Engineering a nanobody against Sphingopyxis DnaA

The target was DnaA, the initiator of bacterial chromosome replication, from Sphingopyxis, and the sequence used may represent only one domain. The site was a largely helical surface, with nonpolar side chains lying among polar and basic ones.

Target sequence: MTASPLDPRQLARDADAPLAVVRFLFAAAEDDPTLVRLIRGGALDQETVKLRRAIILVSKLHAYASLPQIGRALNRDHSSIQRSLNEAIQMLVEDASFRALCRQIVQTCARFRSAA

Starting nanobody: QVQLVESGGGVVQTGDSLMLSCTVSGHTFGILVAGWFRQTPRKQREFVAAIWVGNGFTIYGNSVKGRFTVSRDNAKNMVYLRMNSLKPEDTAVYFCAVERASGGRESGYLDFNYWGQGTQVTVSS

In silico complex, binder last:
């Protein structure tokens, strides 16, 4: 067990999830493994729910990921992901801070790719 | 620089279908998202639908989900809204909008920067 706790590739393999979705998860969590666990867990606080919604939305827009694929990355079933996506779409329309969060997640991932 | 003209509005009966068209002209390179909004005299402008040009992903407002379909013909620079099972509550001026990329910023998050003048749809009982 020498894998880093900040290893998106390991999580993507273990969850059978697209690496792109898992990288959005880690970007949203700012590479904090405690927050990764909370997002993938059952936490219902407003900020964790907002992060989860943002990850789902950017994964649909930029990773072309299916709902089951996103569900495996977030440890959630298909119906839960669909419900959260519907809520994320409402927030995208209504909330400038949510749009900014989604943009920040994608920019963080793009910055990592260009740094390579 | 981008101009949008809606067409296809009119008076229809409850239960009818109608297709709106939006002609997009001018500097059309870099359009990321096209969408439809509607406005009634008593309410704020309501989001209806959007389509991402690159991957065809679509989203819908809750009040129209399952009844309306947004689509685009890239070759013709046209955006469409197919409206089925129309209700009196769908009566509104419908606006086409696009988000065109502006330099230096990732976008596609419904920051619409070009709008049409609207077309009236009236659904009678």
């Amino acid at each position: 067990m020498t894998a880093s706790p900040l290893d998106p590739r390991q999580l993507a393999r273990d969850a059978d999830a697209p690496l792109a979705v898992v990288r959005f998860l880690f970007a949203a969590a700012e590479d904090d493994p405690t927050l990764v666990r909370l997002i993938r867990g059952g936490a219902l606080d407003q900020e964790t729910v907002k992060l989860r919604r943002a990850i789902i939305l950017v994964s649909k827009l930029h990773a072309y990921a299916s709902l089951p694929q996103i569900g495996r990355a977030l440890n959630r079933d298909h119906s839960s992901i669909q419900r959260s996506l519907n809520e994320a779409i409402q927030m995208l329309v209504e909330d400038a801070s949510f749009r900014a969060l989604c943009r920040q997640i994608v920019q963080t991932c793009a910055r990592f790719r260009s740094a390579a | 620089q981008v101009q949008l003209v809606e067409s296809g509005g009119g008076v229809v009966q409850t239960g009818d279908s109608l297709m709106l068209s939006c002609t997009v002209s001018g500097h059309t390179f870099g359009i990321l998202v096209a969408g439809w909004f509607r406005q009634t005299p008593r309410k704020q402008r309501e989001f209806v639908a959007a389509i991402w040009v690159g991957n065809g992903f679509t989203i819908y407002g809750n009040s129209v989900k399952g009844r309306f379909t947004v689509s685009r013909d890239n070759a013709k620079n046209m955006v469409y809204l197919r409206m089925n099972s129309l209700k009196p509550e769908d009566t509104a001026v419908y606006f086409c909008a696009v988000e065109r990329a502006s330099g230096g910023r990732e976008s596609g998050y419904l920051d619409f920067n070009y709008w049409g003048q609207g077309t009236q749809v009236t659904v009678s009982s």

All structures and binding effects here were computed, not measured, and may be mistaken. Residues are numbered sequentially along each chain, not by an antibody scheme.

At the outset, the binder's CDR2 lay against target K60, L61, Y64, I89 and L92, while CDR3 reached L61, H62, L92, V93, R99, C102 and R103. Each step changed the binder and was compared with the template, the best design up to that point.

The first step was Y109F+D111N in CDR3, and its predicted affinity exceeded that of the starting design. Binder Y109 had hydrogen-bonded to target H62 and packed against L61, H62, L92, R99, C102 and R103. F109 gave up the hydrogen bond and R99 but added V58 and V106, largely nonpolar surroundings that plausibly suit a ring without a hydroxyl. Binder D111 had formed salt bridges with target R99 and R103, whereas N111 made no lasting contact. Nearby, binder S107 gained a backbone hydrogen bond to target H62, though binder N55 lost its bond to L61. Neither change could be credited alone, and both entered the template.

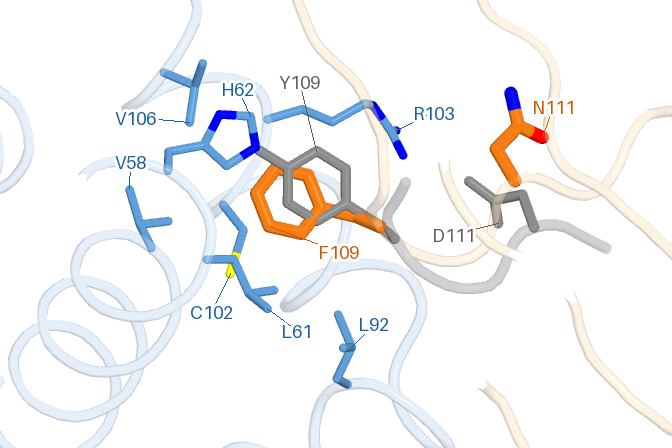
Y109F+D111N near target V58, L61, H62, L92, C102, R103 and V106, with old side chains gray, new ones orange and target residues blue. In every panel, a dashed line is a polar contact in that particular model; some don't hold up in repeat predictions, and the text doesn't count them.

Given I59W+R105H, modelled binding dropped. In CDR2, W59 touched target I89 just as the isoleucine had, and in CDR3, H105 gained a contact with target Q107. Binder W52, however, lost target L92. The bulky new indole may have disturbed CDR2 packing, but the two effects were not separated. The template stayed.

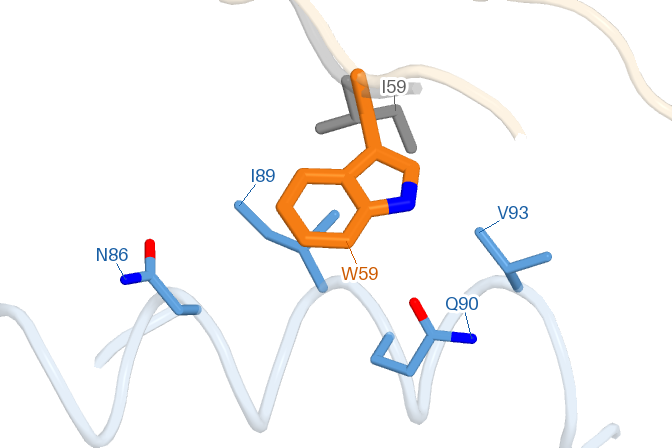
I59W beside target N86, I89, Q90 and V93.

With W52V+F57Y in place, predicted binding was far weaker than for the template. These CDR2 rings had both covered target L61, with W52 also reaching L92 and F57 reaching I89. The variant could not be placed reliably on the target, so its contacts were unknown. Shrinking one ring and adding a hydroxyl to the other could each have spoiled nonpolar packing.

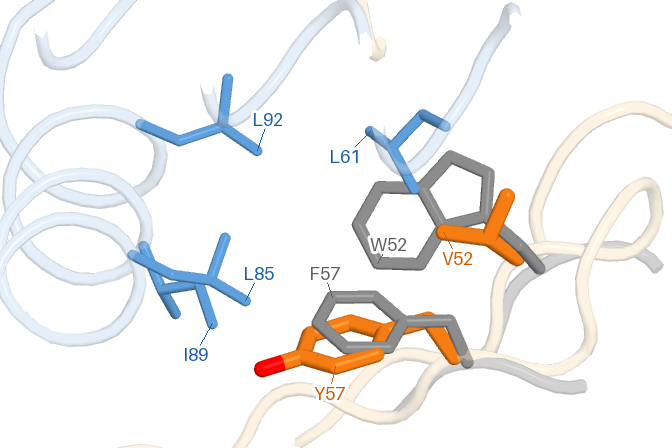
W52V+F57Y laid onto the earlier design's pose, with target L61, L85, I89 and L92.

The next step made E106N in CDR3, and computed affinity increased. The glutamate had rested against target R103, while the asparagine had no persistent partner. The contacts did not explain the gain, particularly as an acid was removed from beside an arginine. E106N was carried forward.

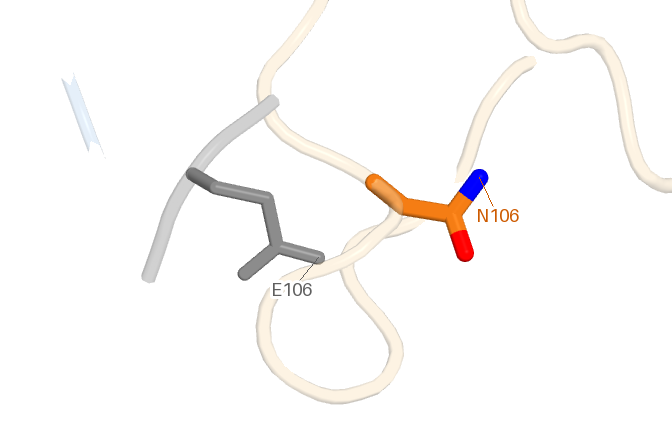
E106N, with the old binder laid onto the new pose and no target residue close enough to draw.

The W52H variant was predicted to bind much less tightly than the template. Histidine kept the contact with target L61 but lost L92. A smaller, more polar ring apparently could not span the two leucines as tryptophan did.

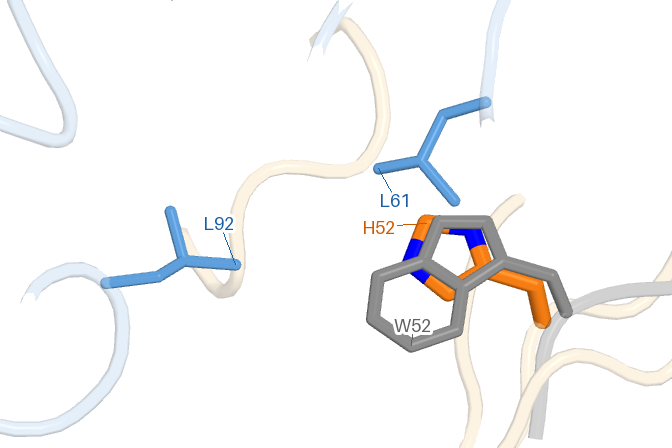
W52H with target L61 and L92.

The predicted affinity conferred by F57V trailed the template's by a wide margin. Phenylalanine had touched target K60, L61 and I89, and valine reached only L61. Although binder N55 regained its bond to the L61 backbone, W52 lost target L92, L110 lost V93, and S107 lost its bond to H62. The ring probably helped to seat both loops.

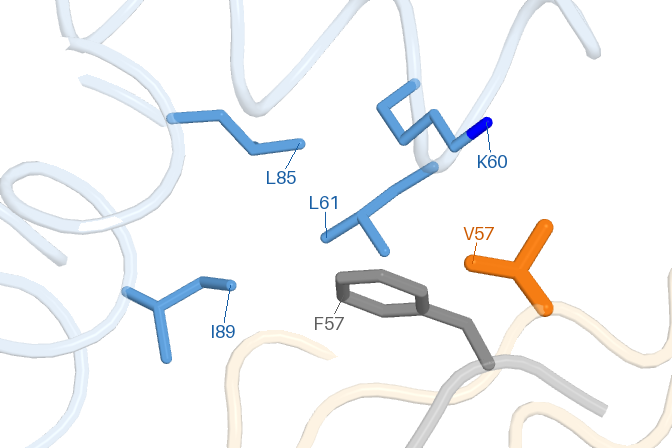
F57V with target K60, L61, L85 and I89.

Given G104Q+F109W in CDR3, modelled binding fell sharply. W109 retained all the phenylalanine's partners and added target L57, while Q104 lost the backbone hydrogen bond that glycine had made to target Q107. The indole may have crowded its pocket, or the loop may have needed glycine's flexibility. Either way, a longer list of neighbors did not ensure a better design.

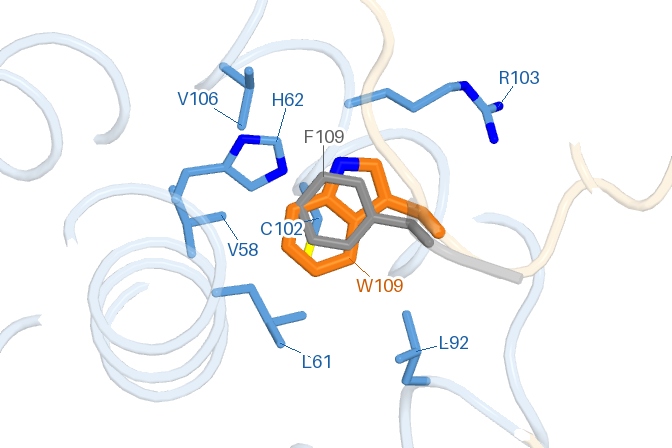
F109W among target V58, L61, H62, L92, C102, R103 and V106.

With S107W in place, predicted binding was stronger than for the template. This CDR3 serine had offered only a backbone hydrogen bond to target H62. Tryptophan kept that bond and spread over target H62, R103, V106, Q107 and A110. The broad ring likely buried helical surface that serine had left uncovered, and S107W joined the template.

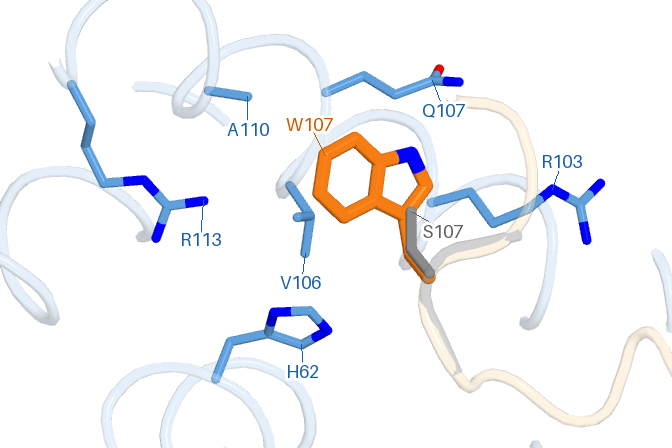
S107W with target H62, R103, V106, Q107, A110 and R113.

R105Q followed, and computed affinity decreased greatly. Old and new side chains alike only grazed target R103. The losses lay elsewhere: binder W107 gave up its bond to target H62 and its packing on R103, and binder N55 lost the hydrogen bond it made in this template to the target K60 backbone. The arginine may have supported the shape of CDR3 indirectly.

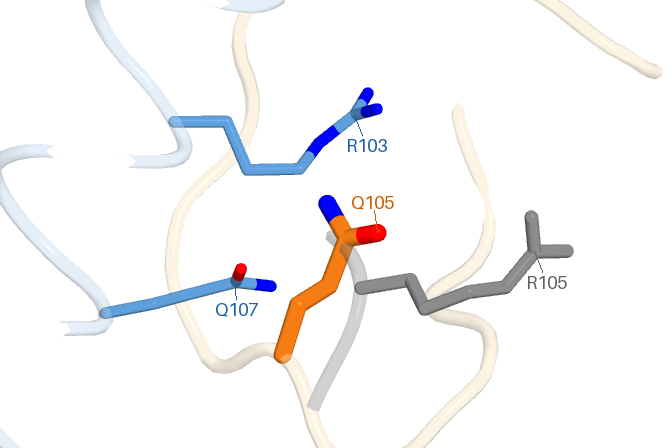
R105Q near target R103 and Q107.

The G56D variant was expected to bind far less tightly than the template. Neither residue at this CDR2 position held a contact with the target, yet the same N55 and W107 interactions disappeared. Glycine permits backbone angles that are harder for other residues, so the turn beside N55 may have depended on it.

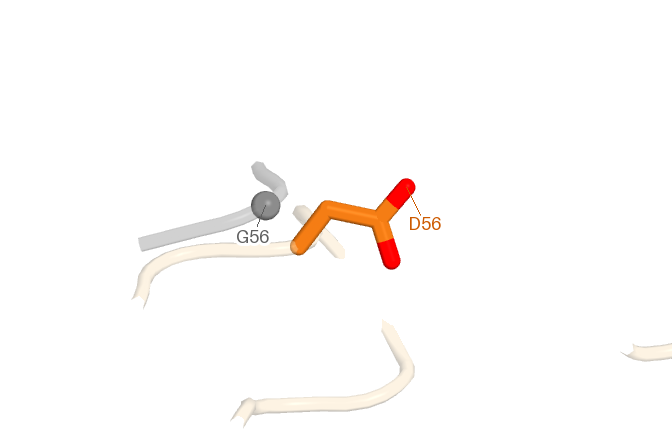
G56D, with no target residue close enough to draw.

The modelled affinity conferred by T28I, in CDR1, fell well short of the template's. This position stayed clear of the target before and after. Binder N55 moved its bond from the target K60 backbone to that of L61, and W107 again lost the H62 bond and R103 packing. No direct contact accounted for this, but the recurring losses suggested that W107 was easily unsettled in the models.

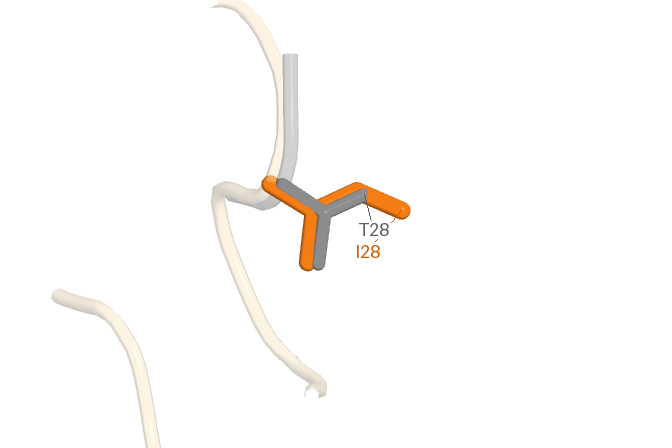
T28I, with the old binder laid onto the new pose and no target residue close enough to draw.

Given N55T, predicted binding dropped steeply. Threonine still lay against target Y64 but made no hydrogen bond to the K60 backbone, and binder W107 lost its H62 bond along with packing on target R103 and Q107. The shorter, branched side chain presumably could not put a donor where the asparagine amide had been.

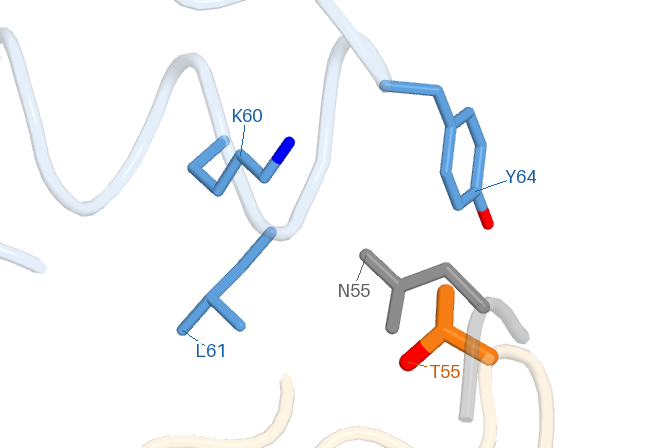
N55T with target K60, L61 and Y64.

With W52H in place again, now on the template carrying W107, predicted binding was weaker. As before, histidine touched target L61 and missed L92. The penalty was milder this time, but the added CDR3 packing did not appear to make the CDR2 tryptophan dispensable.

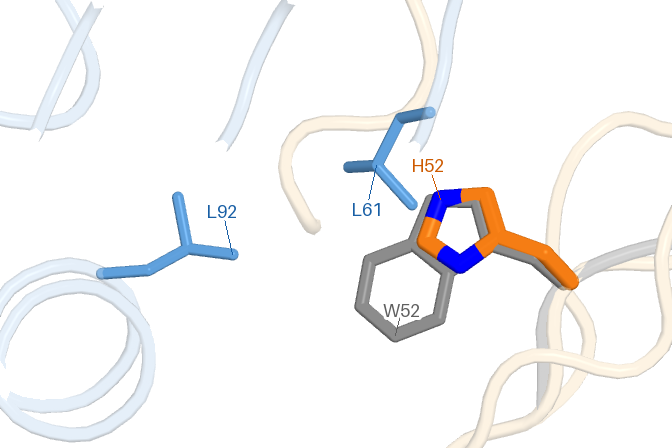
W52H in the W107-bearing template, with target L61 and L92.

The next change was L110I in CDR3, and computed affinity decreased markedly. Isoleucine preserved leucine's contacts with target L92 and V93 and added R99, so no lost contact explained the result. Branching nearer the backbone may have strained the loop or fitted the surface less closely.

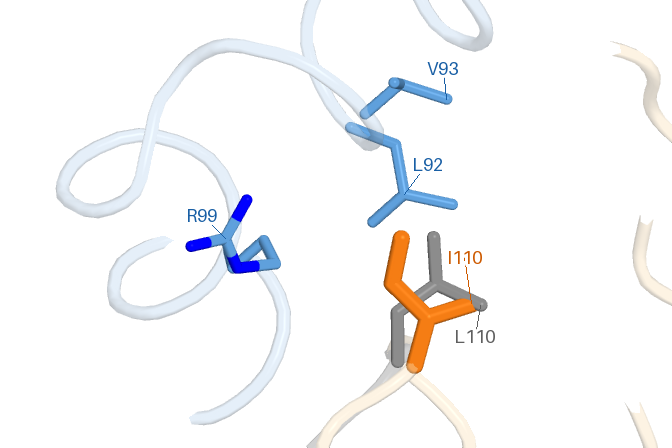
L110I with target L92, V93 and R99.

The N55M variant was predicted to bind less tightly than the template. Methionine packed on target L61 as well as Y64, but it could not donate a hydrogen bond to the K60 backbone. Taken with N55T, this suggested that the polar bond was worth more here than extra nonpolar contact.

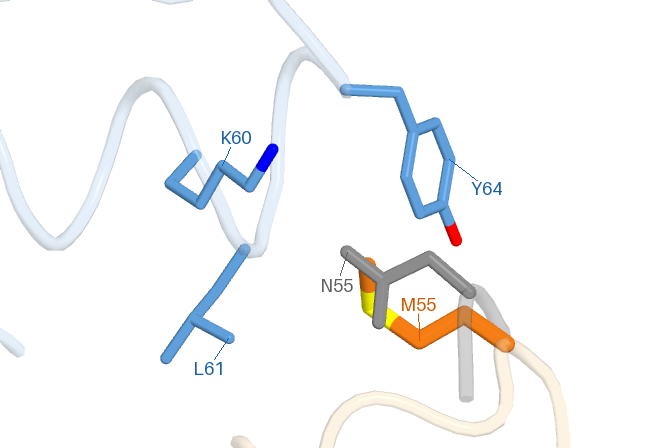
N55M with target K60, L61 and Y64.

The expected affinity conferred by L110Y lay far below the template's. Tyrosine left target L92 and V93, instead hydrogen-bonding to H62, packing on C102 and R103, and bonding through its backbone to R103. The whole binder shifted, and its W107 lost target R103 and Q107 while its F109 lost V58. The ring was probably too large for leucine's place.

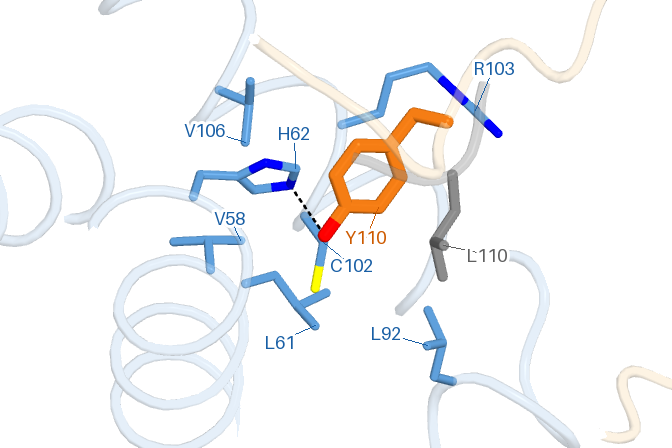
L110Y, with the old binder laid onto the new pose, among target V58, L61, H62, L92, C102, R103 and V106.

Given L110P, modelled binding dropped heavily. Where leucine had covered target L92 and V93, the proline variant yielded no dependable pose. Proline has less reach and restricts the backbone, which may have distorted CDR3 right beside F109.

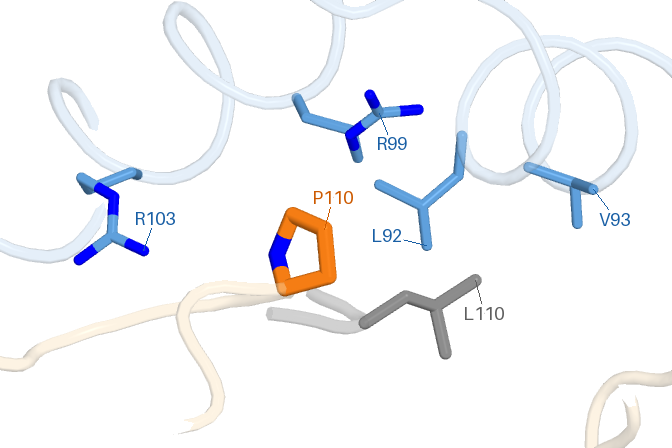
L110P near target L92, V93, R99 and R103.

With I59L in place, predicted binding was much weaker than for the template. Leucine kept target I89 and added V93, so the contacts again left the decline unexplained. As at binder position 110, exchanging one isomer for the other was costly, which hinted that shape mattered as well as hydrophobicity.

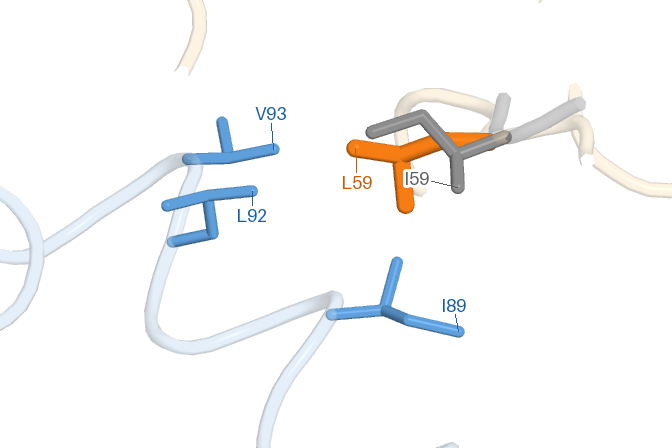
I59L with target I89, L92 and V93.

The best design overall therefore carried E106N+S107W+Y109F+D111N, all in CDR3. Its interface was modelled with confidence, and it was predicted to bind far better than the starting nanobody.

Final nanobody: QVQLVESGGGVVQTGDSLMLSCTVSGHTFGILVAGWFRQTPRKQREFVAAIWVGNGFTIYGNSVKGRFTVSRDNAKNMVYLRMNSLKPEDTAVYFCAVERASGGRNWGFLNFNYWGQGTQVTVSS

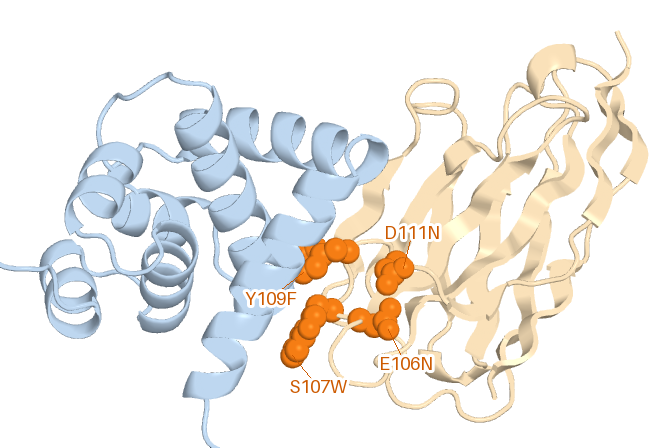
The final complex, with the target pale blue, the binder pale orange and side chains that differ from the start as orange spheres.

For this target, the predictions favored aromatic cover at the center of the site: binder W52 across target L61 and L92, F57 across K60, L61 and I89, F109 in the pocket lined by V58, L61, H62, L92, C102, R103 and V106, and W107 over H62 and the helix from R103 to A110. Around these they favored particular aliphatic shapes, binder I59 on target I89 and L110 on L92 and V93, where framework F47 also touched V93. At the edge they preferred binder N55, whose amide bonded to the target K60 backbone. Acidic partners for target R99 and R103 appeared unnecessary, since the best design had asparagine at binder positions 106 and 111. The predictions argued against smaller residues at binder positions 52 and 57, against reshaping positions 59 and 110, and against assuming that binder T28, G56 or R105 was free to vary because it made little or no contact.